# Design review: a nanobody against a PD-(D/E)XK endonuclease-like protein

The target is a PD-(D/E)XK endonuclease-like domain-containing protein.

Target sequence: MYIPPIVNKYTYVGYNRIEGGPQGRLYSTPSGNLPSVTTILSATSDNEGLKKWREAIGEEKANAITLEATTVGTFMHENLERRLVGDPDHHGGMPIRVLARSMADCIQENAWPKINEVWGQEVPLFYEGLWAGTTDLVGIHDGIPSIMDYKNSRKPKTWEYIENYRLQLAAYAIAHNAMFGTEIDRGVIFICVRKDPQNLQYQEFVIEGTDFEEAKQMWIERVEQFYAQRGDM

Starting nanobody, numbered sequentially along the chain: QWQLVESGGGLVQAGGSLRLSCTASGFTFSSVIAGWYRQTAGNEREWVAFILKSGNATYADSVKGRFTISRDNAKNTVYLQMNSLKPEDTAVYYCATIDSSSSSFKRYWGQGTPVTVSS

Co-folded model of the target and the binder:
Amino acid sequence: MYIPPIVNKYTYVGYNRIEGGPQGRLYSTPSGNLPSVTTILSATSDNEGLKKWREAIGEEKANAITLEATTVGTFMHENLERRLVGDPDHHGGMPIRVLARSMADCIQENAWPKINEVWGQEVPLFYEGLWAGTTDLVGIHDGIPSIMDYKNSRKPKTWEYIENYRLQLAAYAIAHNAMFGTEIDRGVIFICVRKDPQNLQYQEFVIEGTDFEEAKQMWIERVEQFYAQRGDM
Amino acid sequence: QWQLVESGGGLVQAGGSLRLSCTASGFTFSSVIAGWYRQTAGNEREWVAFILKSGNATYADSVKGRFTISRDNAKNTVYLQMNSLKPEDTAVYYCATIDSSSSSFKRYWGQGTPVTVSS
Repeated sequence: MYIPPIVNKYTYVGYNRIEGGPQGRLYSTPSGNLPSVTTILSATSDNEGLKKWREAIGEEKANAITLEATTVGTFMHENLERRLVGDPDHHGGMPIRVLARSMADCIQENAWPKINEVWGQEVPLFYEGLWAGTTDLVGIHDGIPSIMDYKNSRKPKTWEYIENYRLQLAAYAIAHNAMFGTEIDRGVIFICVRKDPQNLQYQEFVIEGTDFEEAKQMWIERVEQFYAQRGDM
Repeated sequence: QWQLVESGGGLVQAGGSLRLSCTASGFTFSSVIAGWYRQTAGNEREWVAFILKSGNATYADSVKGRFTISRDNAKNTVYLQMNSLKPEDTAVYYCATIDSSSSSFKRYWGQGTPVTVSS
């Protein structure tokens, strides 16, 4: 299967991630501890639908579904990261690891052929004084500079249900542009849908033009909301 | 045409205070994030503070507790009150705005005002 070439166009320096603190995920950056993009999105999202879902199926089942999604997602990301650098994982017979490798195959077969080059993977980004995060890929997709992220889902997603994903890509693009003087105005979401583990499906969302401009504006509104809720910015 | 003009820089002894001002023209100041950066010779600009549209502020660790940013939207002005100044605060201070209204998130800069803190 095709593997996009890595082009060392920029130097990406990692920052320490601080998990599970009282303020959620933080990044230790040169300008101080910053909230993650996902922390800001979680704190500013309407969670009523998630709450109702958890109440309907019960907390134990909800936790099990969440753990499965997190675990298989982590293994899928790890597989793709290793493949990109020519060190694929061929081991592990546990069903969830076998599934994760199949999901990585799904992404590699369907998403990677459009990736012309990768500037970096697991790229740590921050916007001074406001937010930090890590994006899965930065590079050229379909001939255009893009922020790219892998997702997994039990069911197909709609445009409405990927709003936070769109804002996440916008946040990463704004940060990359500020840090490196780039003009990234496009994001791509690669989704492996695992409703049927024996017949994985692929969804792709390209966010560009007016949609990306709106995502950037919506992201800024979430940032303002987040800091207003805390009262000490 | 968008313009930012800084003022209030100068020479001050360590432990002293200065107040920087930045007046904006050519755009709606209440709709932007405003802030201050500083730059020493041979180095990249360093972020100092932001003030959000809501009036909430964030600060670099090196100035937290000593510097206070504020804004007066009626005067299209952002201020930086700098107290307990140290020789390492010596820099050219730049006003910046972040244009969130066009979704470009582009930064606009003033010409800078020099600040020298003598020991």

All structures and changes in binding described here are computed predictions, and none has been measured.

## The CDR2 and CDR3 loops

Round 1 combines K53R and S103G, and the pair is predicted to be advantageous. In CDR2, K53 lies against target E224 and hydrogen-bonds to it through the backbone. Arginine keeps both contacts, reaches target I220 and forms salt bridges with E221 and E224, which lie a helical turn apart. In CDR3, glycine gives up the serine's contact with target E213 but retains the backbone bond to K216. Binder I33 also gains contact with target I220. The charge pairing is a plausible source of the gain, though neither mutation is tested alone. This variant becomes the template, the design on which further mutations are made.

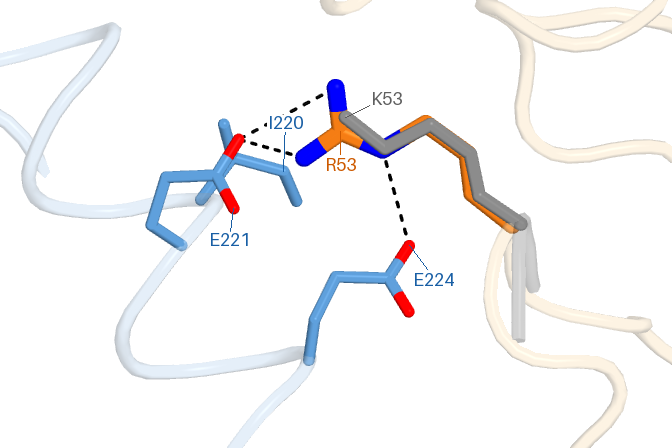
K53R beside target I220, E221 and E224, with the old side chain gray, the new one orange and target residues blue. In every panel, a dashed line is a polar contact in that particular model; the text follows the consensus of the predictions, so the two can differ.

Round 2 makes A57T in CDR2, which is predicted to be damaging. Alanine's backbone hydrogen-bonds to target D232, and threonine also bonds to that residue. Nearby, binder L52 loses target L130, binder F50 shifts from target E128 to G129, and binder F105 gains a backbone bond to target Y127. The larger side chain may disturb the seating of CDR2, and the template keeps A57.

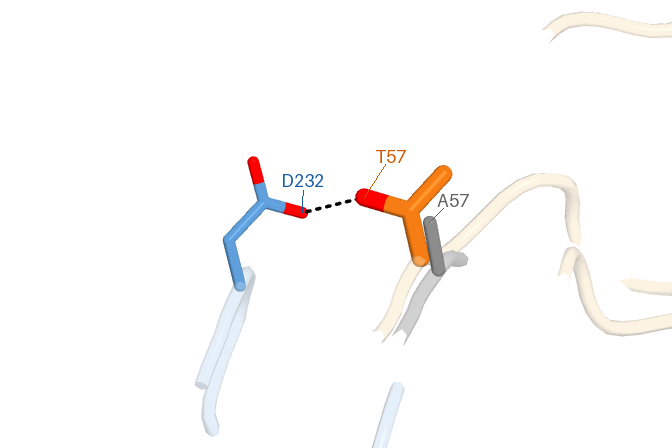
A57T shown with target D232.

In round 3, the CDR3 mutation S100D is predicted to be damaging. Aspartate rests on target I220 as serine does, and adds a backbone bond to Q217. Binder N56 and R107 gain bonds to the target backbone at Y227 and A178, respectively, while binder F50 loses target E128. One reading is that a carboxylate beside hydrophobic I220 costs more than the new bonds return. The template is unchanged.

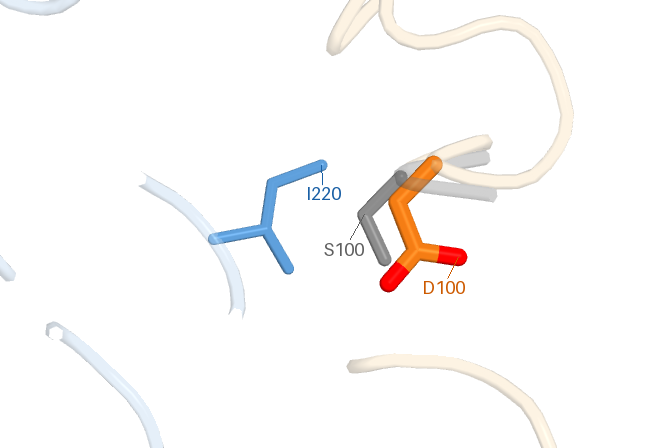
S100D shown with target I220.

Round 4 pairs R53Y with S102T, a combination predicted to be damaging. Tyrosine preserves the packing and backbone bond at target E224, but loses I220 and the salt bridges to E221 and E224. In CDR3, S102 only grazes target E213 and Q217, and threonine grazes E213 alone. Lost charge pairing seems the likelier cause, although the two effects are not separated. Neither mutation is kept.

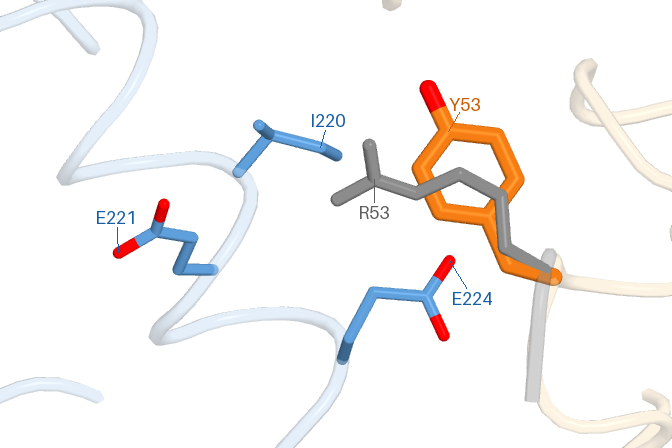
R53Y alongside target I220, E221 and E224.

## Around target Y127 and E128

Round 5 introduces I33H in CDR1 and R107Y in CDR3, and together they are predicted to be severely damaging. In the template, I33 touches target I220 and R107 forms a salt bridge with target E128. The variant cannot be placed reliably on the target, so its contacts are unknown. Making a hydrophobic contact more polar while removing a charge pair could explain the result, and both mutations are dropped.

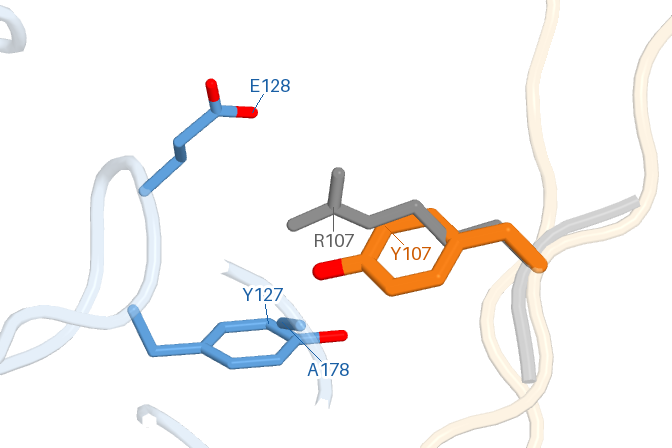
R107Y with target Y127, E128 and A178, the variant overlaid on the template's pose.

The mutations of round 6, F50N and R107P, are predicted to be damaging as a pair. In CDR2, F50 lies against target E128 and L130, whereas asparagine offers a hydrogen bond to the E128 backbone. Proline loses the salt bridge to target E128 and finds no lasting contact, and binder Y37 loses its bond to the same glutamate. Lost packing, lost charge or a constrained CDR3 backbone could each contribute. The template stands.

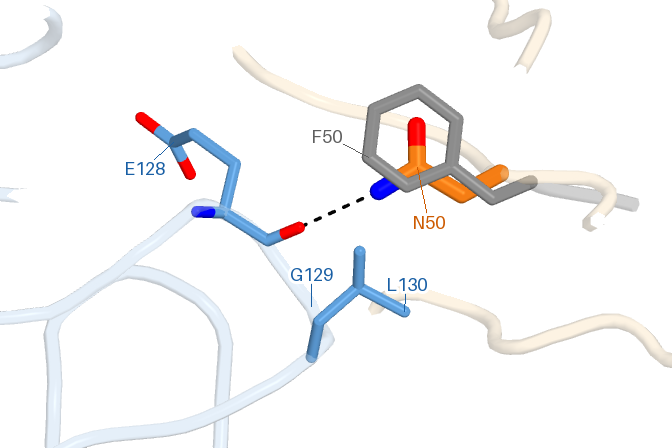
F50N beside target E128, G129 and L130.

Round 7 tests F105W in CDR3, which is predicted to be tolerated, leaving binding about the same. Phenylalanine sits against target I174, K216 and I220. Tryptophan keeps I174 and I220, trades K216 for target Y127, W131 and W219, and adds a backbone bond to Y127. The site appears to have room for a larger ring, but the wider contact brings no clear benefit, so F105 stays.

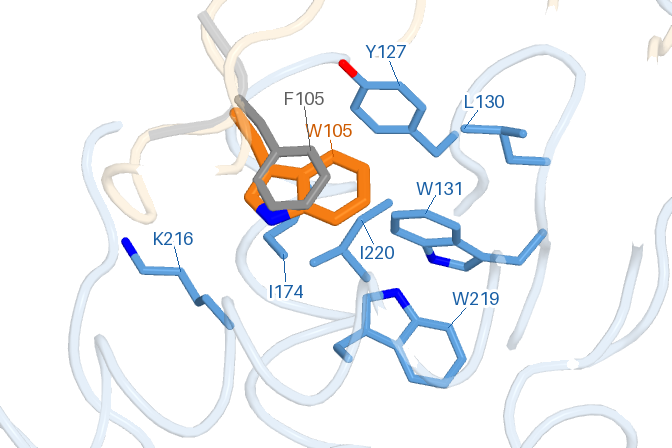
F105W among target Y127, L130, W131, I174, K216, W219 and I220.

In round 8, R53N with R107W is predicted to be severely damaging. The template's R53 pairs with target E221 and E224, and its R107 with target E128. Neither replacement carries a charge, and no dependable model of the complex emerges. Removing both positive partners of these glutamates is a reasonable explanation, though the share of each is unknown. Both arginines remain.

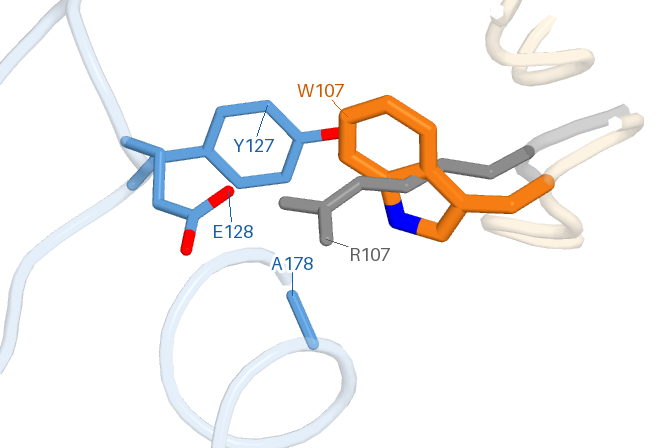
R107W with target Y127, E128 and A178, the variant superimposed on the template's pose.

## Packing on the target's aromatic and aliphatic side chains

Round 9 changes two CDR2 neighbors, A57Y and T58N, and is predicted to be damaging. Tyrosine still hydrogen-bonds to target D232 and now also leans on it. Asparagine reproduces threonine's bond to the target G129 backbone and its contact with Y227. These local contacts do not explain the decline. As in round 2, binder F50 gains target G129 and binder L52 loses target L130, which may reflect a less favorable CDR2 fit. The pair is set aside.

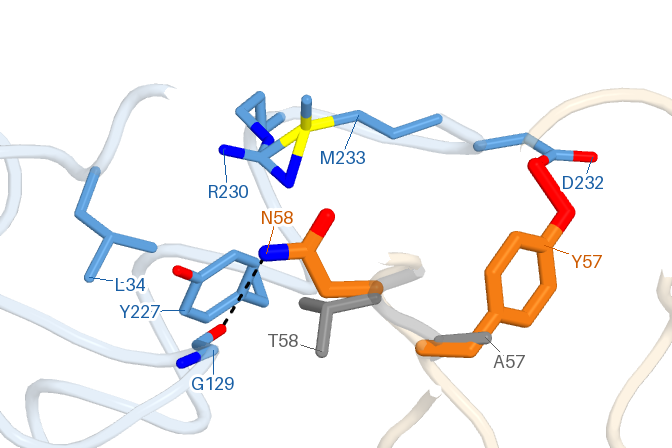
A57Y and T58N with target L34, G129, Y227, R230, D232 and M233.

Round 10 makes the CDR3 mutation I98L, and it is predicted to be severely damaging. Both isomers rest against target Y127, so the differences lie elsewhere. Binder F105 gains target Y127 and W131, but binder I33 loses target I220, and binder Y37 and F50 both lose target E128. Isoleucine's branch near the backbone may help position the surrounding side chains, although the contacts do not fully account for so large an effect. I98 is retained.

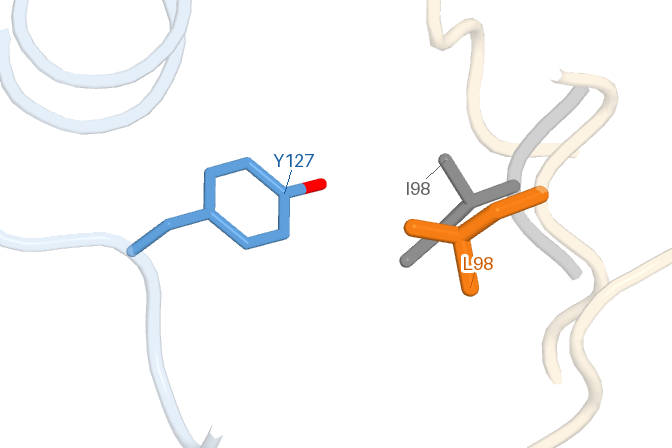
I98L next to target Y127.

S100I, in round 11, is predicted to be damaging. Serine contacts target I220, but isoleucine meets target L130 instead, with the nanobody bound in a different arrangement. The side chain may be too bulky for the original position in this template, and it is not carried forward.

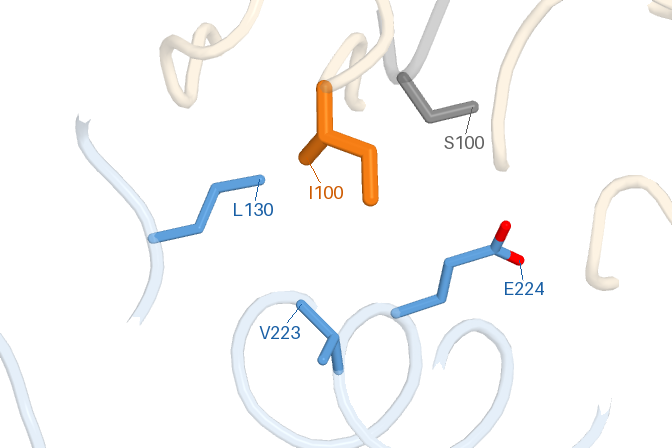
S100I with target L130, V223 and E224, the template overlaid on the variant's pose.

Round 12 joins L52H and R53Y in CDR2, and the result is predicted to be severely damaging. The template's L52 nestles among target L130, V223, E224 and Y227, next to the salt bridges of binder R53. The variant's position on the target is too uncertain to describe. Since R53Y does less harm with a different partner in round 4, polar histidine probably suits this largely hydrophobic patch poorly, but it is never tested alone. The template holds.

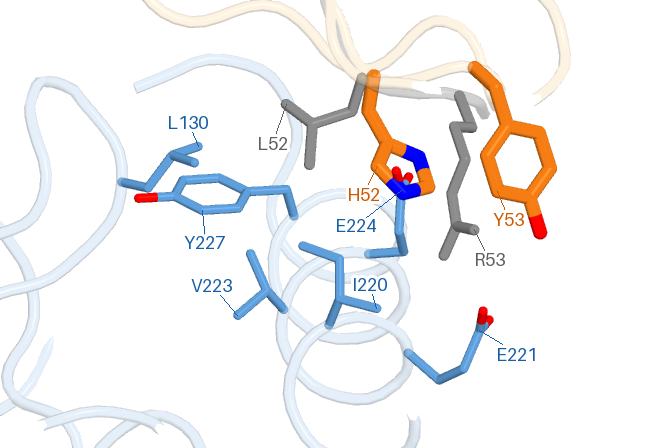
L52H and R53Y with target L130, I220, E221, V223, E224 and Y227, the variant placed on the template's pose.

In round 13, I98R and F105W together are predicted to be severely damaging. The template's I98 lies on target Y127 and its F105 on target I174, K216 and I220, while the variant yields no trustworthy complex. Because F105W alone is tolerated, suspicion falls on I98R or its combination with the larger ring. With round 10, this suggests that position 98 depends on isoleucine's particular shape. Neither mutation is adopted.

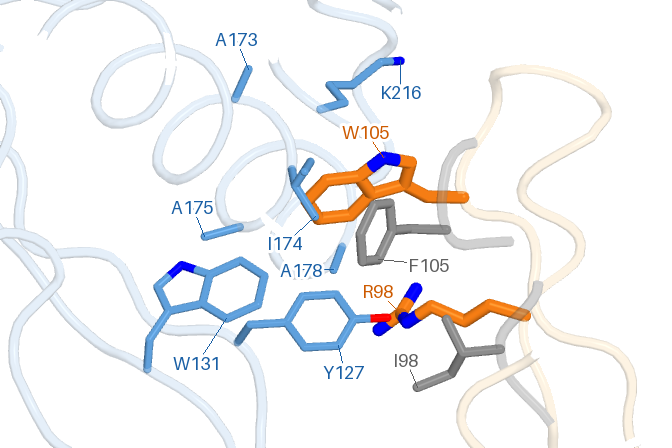
I98R and F105W with target Y127, W131, A173, I174, A175, A178 and K216, the variant overlaid on the template's pose.

## The target's G129 turn and I220 helix

Round 14 brings F50L and N56G into CDR2, and the pair is predicted to be advantageous. Leucine keeps phenylalanine's contact with target L130 and exchanges E128 for G129. N56 rests on target Y227, which glycine only brushes. Binder F105 gains packing and a backbone bond at target Y127, while binder Y37 loses its bond to target E128, so that bond appears dispensable. A smaller hydrophobic side chain may fit the turn better, or glycine may relax the loop, but the effects cannot be separated. Both mutations enter the template.

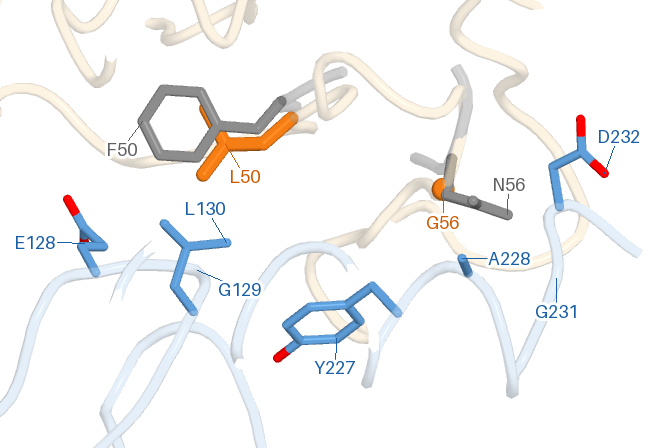
F50L and N56G with target E128, G129, L130, Y227, A228, G231 and D232.

S100V, in round 15, is predicted to be advantageous. Valine keeps serine's contact with target I220 and makes a backbone bond to target Q217, as binder S101 loses its own. Binder F105 also picks up contact with target K216. Aspartate makes the same Q217 bond in round 3, so the gain more likely reflects a compact nonpolar group against I220. Isoleucine may exceed the available space, though it is tested on an earlier template. V100 is carried forward.

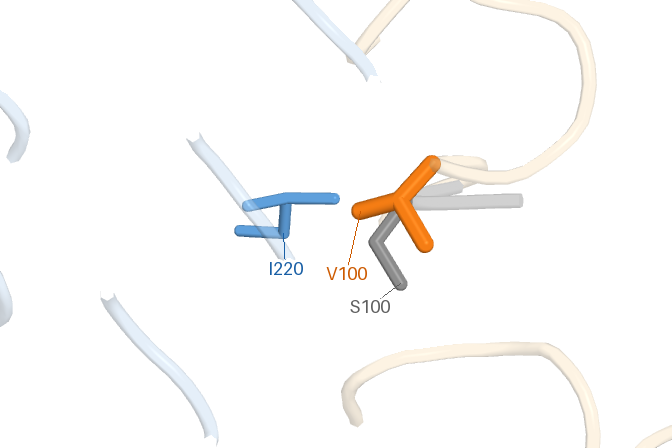
S100V shown with target I220.

Round 16 combines A57W and T58Y, which are predicted to be severely damaging. In the current template, A57 shares a backbone-to-backbone bond with target M233, and T58 bonds to the target G129 backbone while touching Y227. No reliable placement is found for the variant. Two large rings may crowd a stretch that approaches the target backbone closely, and both are rejected.

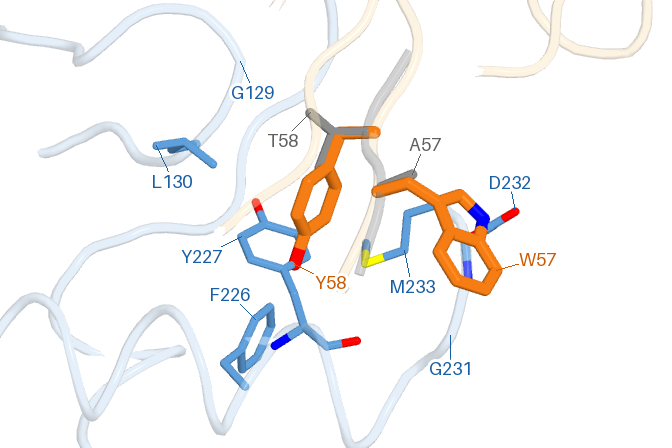
A57W and T58Y with target G129, L130, F226, Y227, G231, D232 and M233, the variant superimposed on the template's pose.

In round 17, R53N with R107E is predicted to be severely damaging. The salt bridges to target E221, E224 and E128 disappear, and the nanobody adopts a different pose, with N53 bonding to target E68 and E107 touching target M94. In the original pose, E107 would face a like charge in target E128. The move is consistent with the two arginines helping to hold the binder at this site, and the template keeps them.

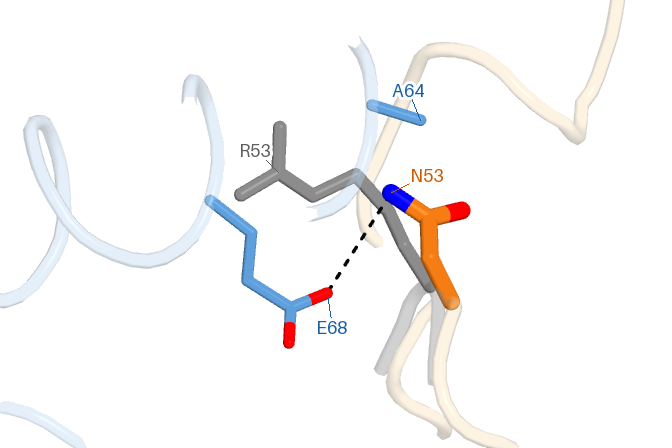
R53N with target A64 and E68, the template overlaid on the variant's pose.

## The whole interface

The best design is the template from round 15, carrying F50L, K53R, N56G, S100V and S103G. Together these are predicted to be strongly advantageous over the start, and the interface is modelled with confidence.

Final sequence: QWQLVESGGGLVQAGGSLRLSCTASGFTFSSVIAGWYRQTAGNEREWVALILRSGGATYADSVKGRFTISRDNAKNTVYLQMNSLKPEDTAVYYCATIDVSSGSFKRYWGQGTPVTVSS

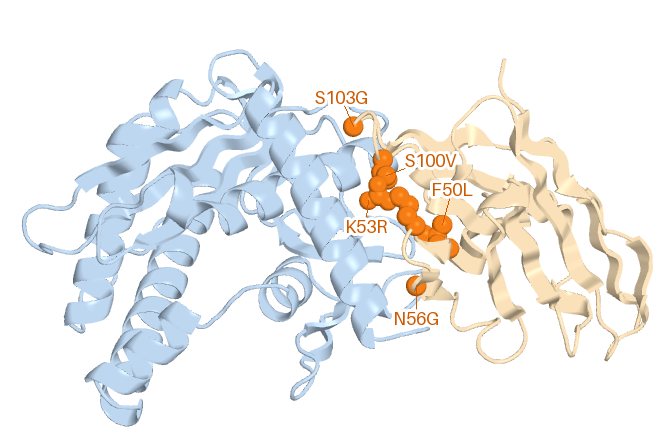
The final complex, with the target pale blue, the binder pale orange and side chains that differ from the start as orange spheres.

The predictions favor a binder that combines close hydrophobic packing with two positive charges: R53 facing target E221 and E224, and R107 facing target E128. The packing comes from binder L50 and L52 on target L130, binder I33 and V100 on target I220, and binder I98 on target Y127. Either phenylalanine or tryptophan serves at binder position 105, against target I174 and I220. Framework W47, never varied, covers target S31, E128 and G129.

Small residues are favored where hydrogen bonds bring the chains close: binder S54 at target E224, A57 at target M233, T58 at target G129 and G103 at target K216. The glycines at binder positions 56 and 103 are supported only as members of pairs.

The predictions disfavor variants that remove either arginine, enlarge position 57 alone or with 58, replace I98 even with leucine, or put aspartate or isoleucine at 100. Polar residues at 33, 50 and 52 also fare poorly, though always alongside the loss of an arginine. On this target, matching charge and side-chain shape appears to matter more than adding contacts.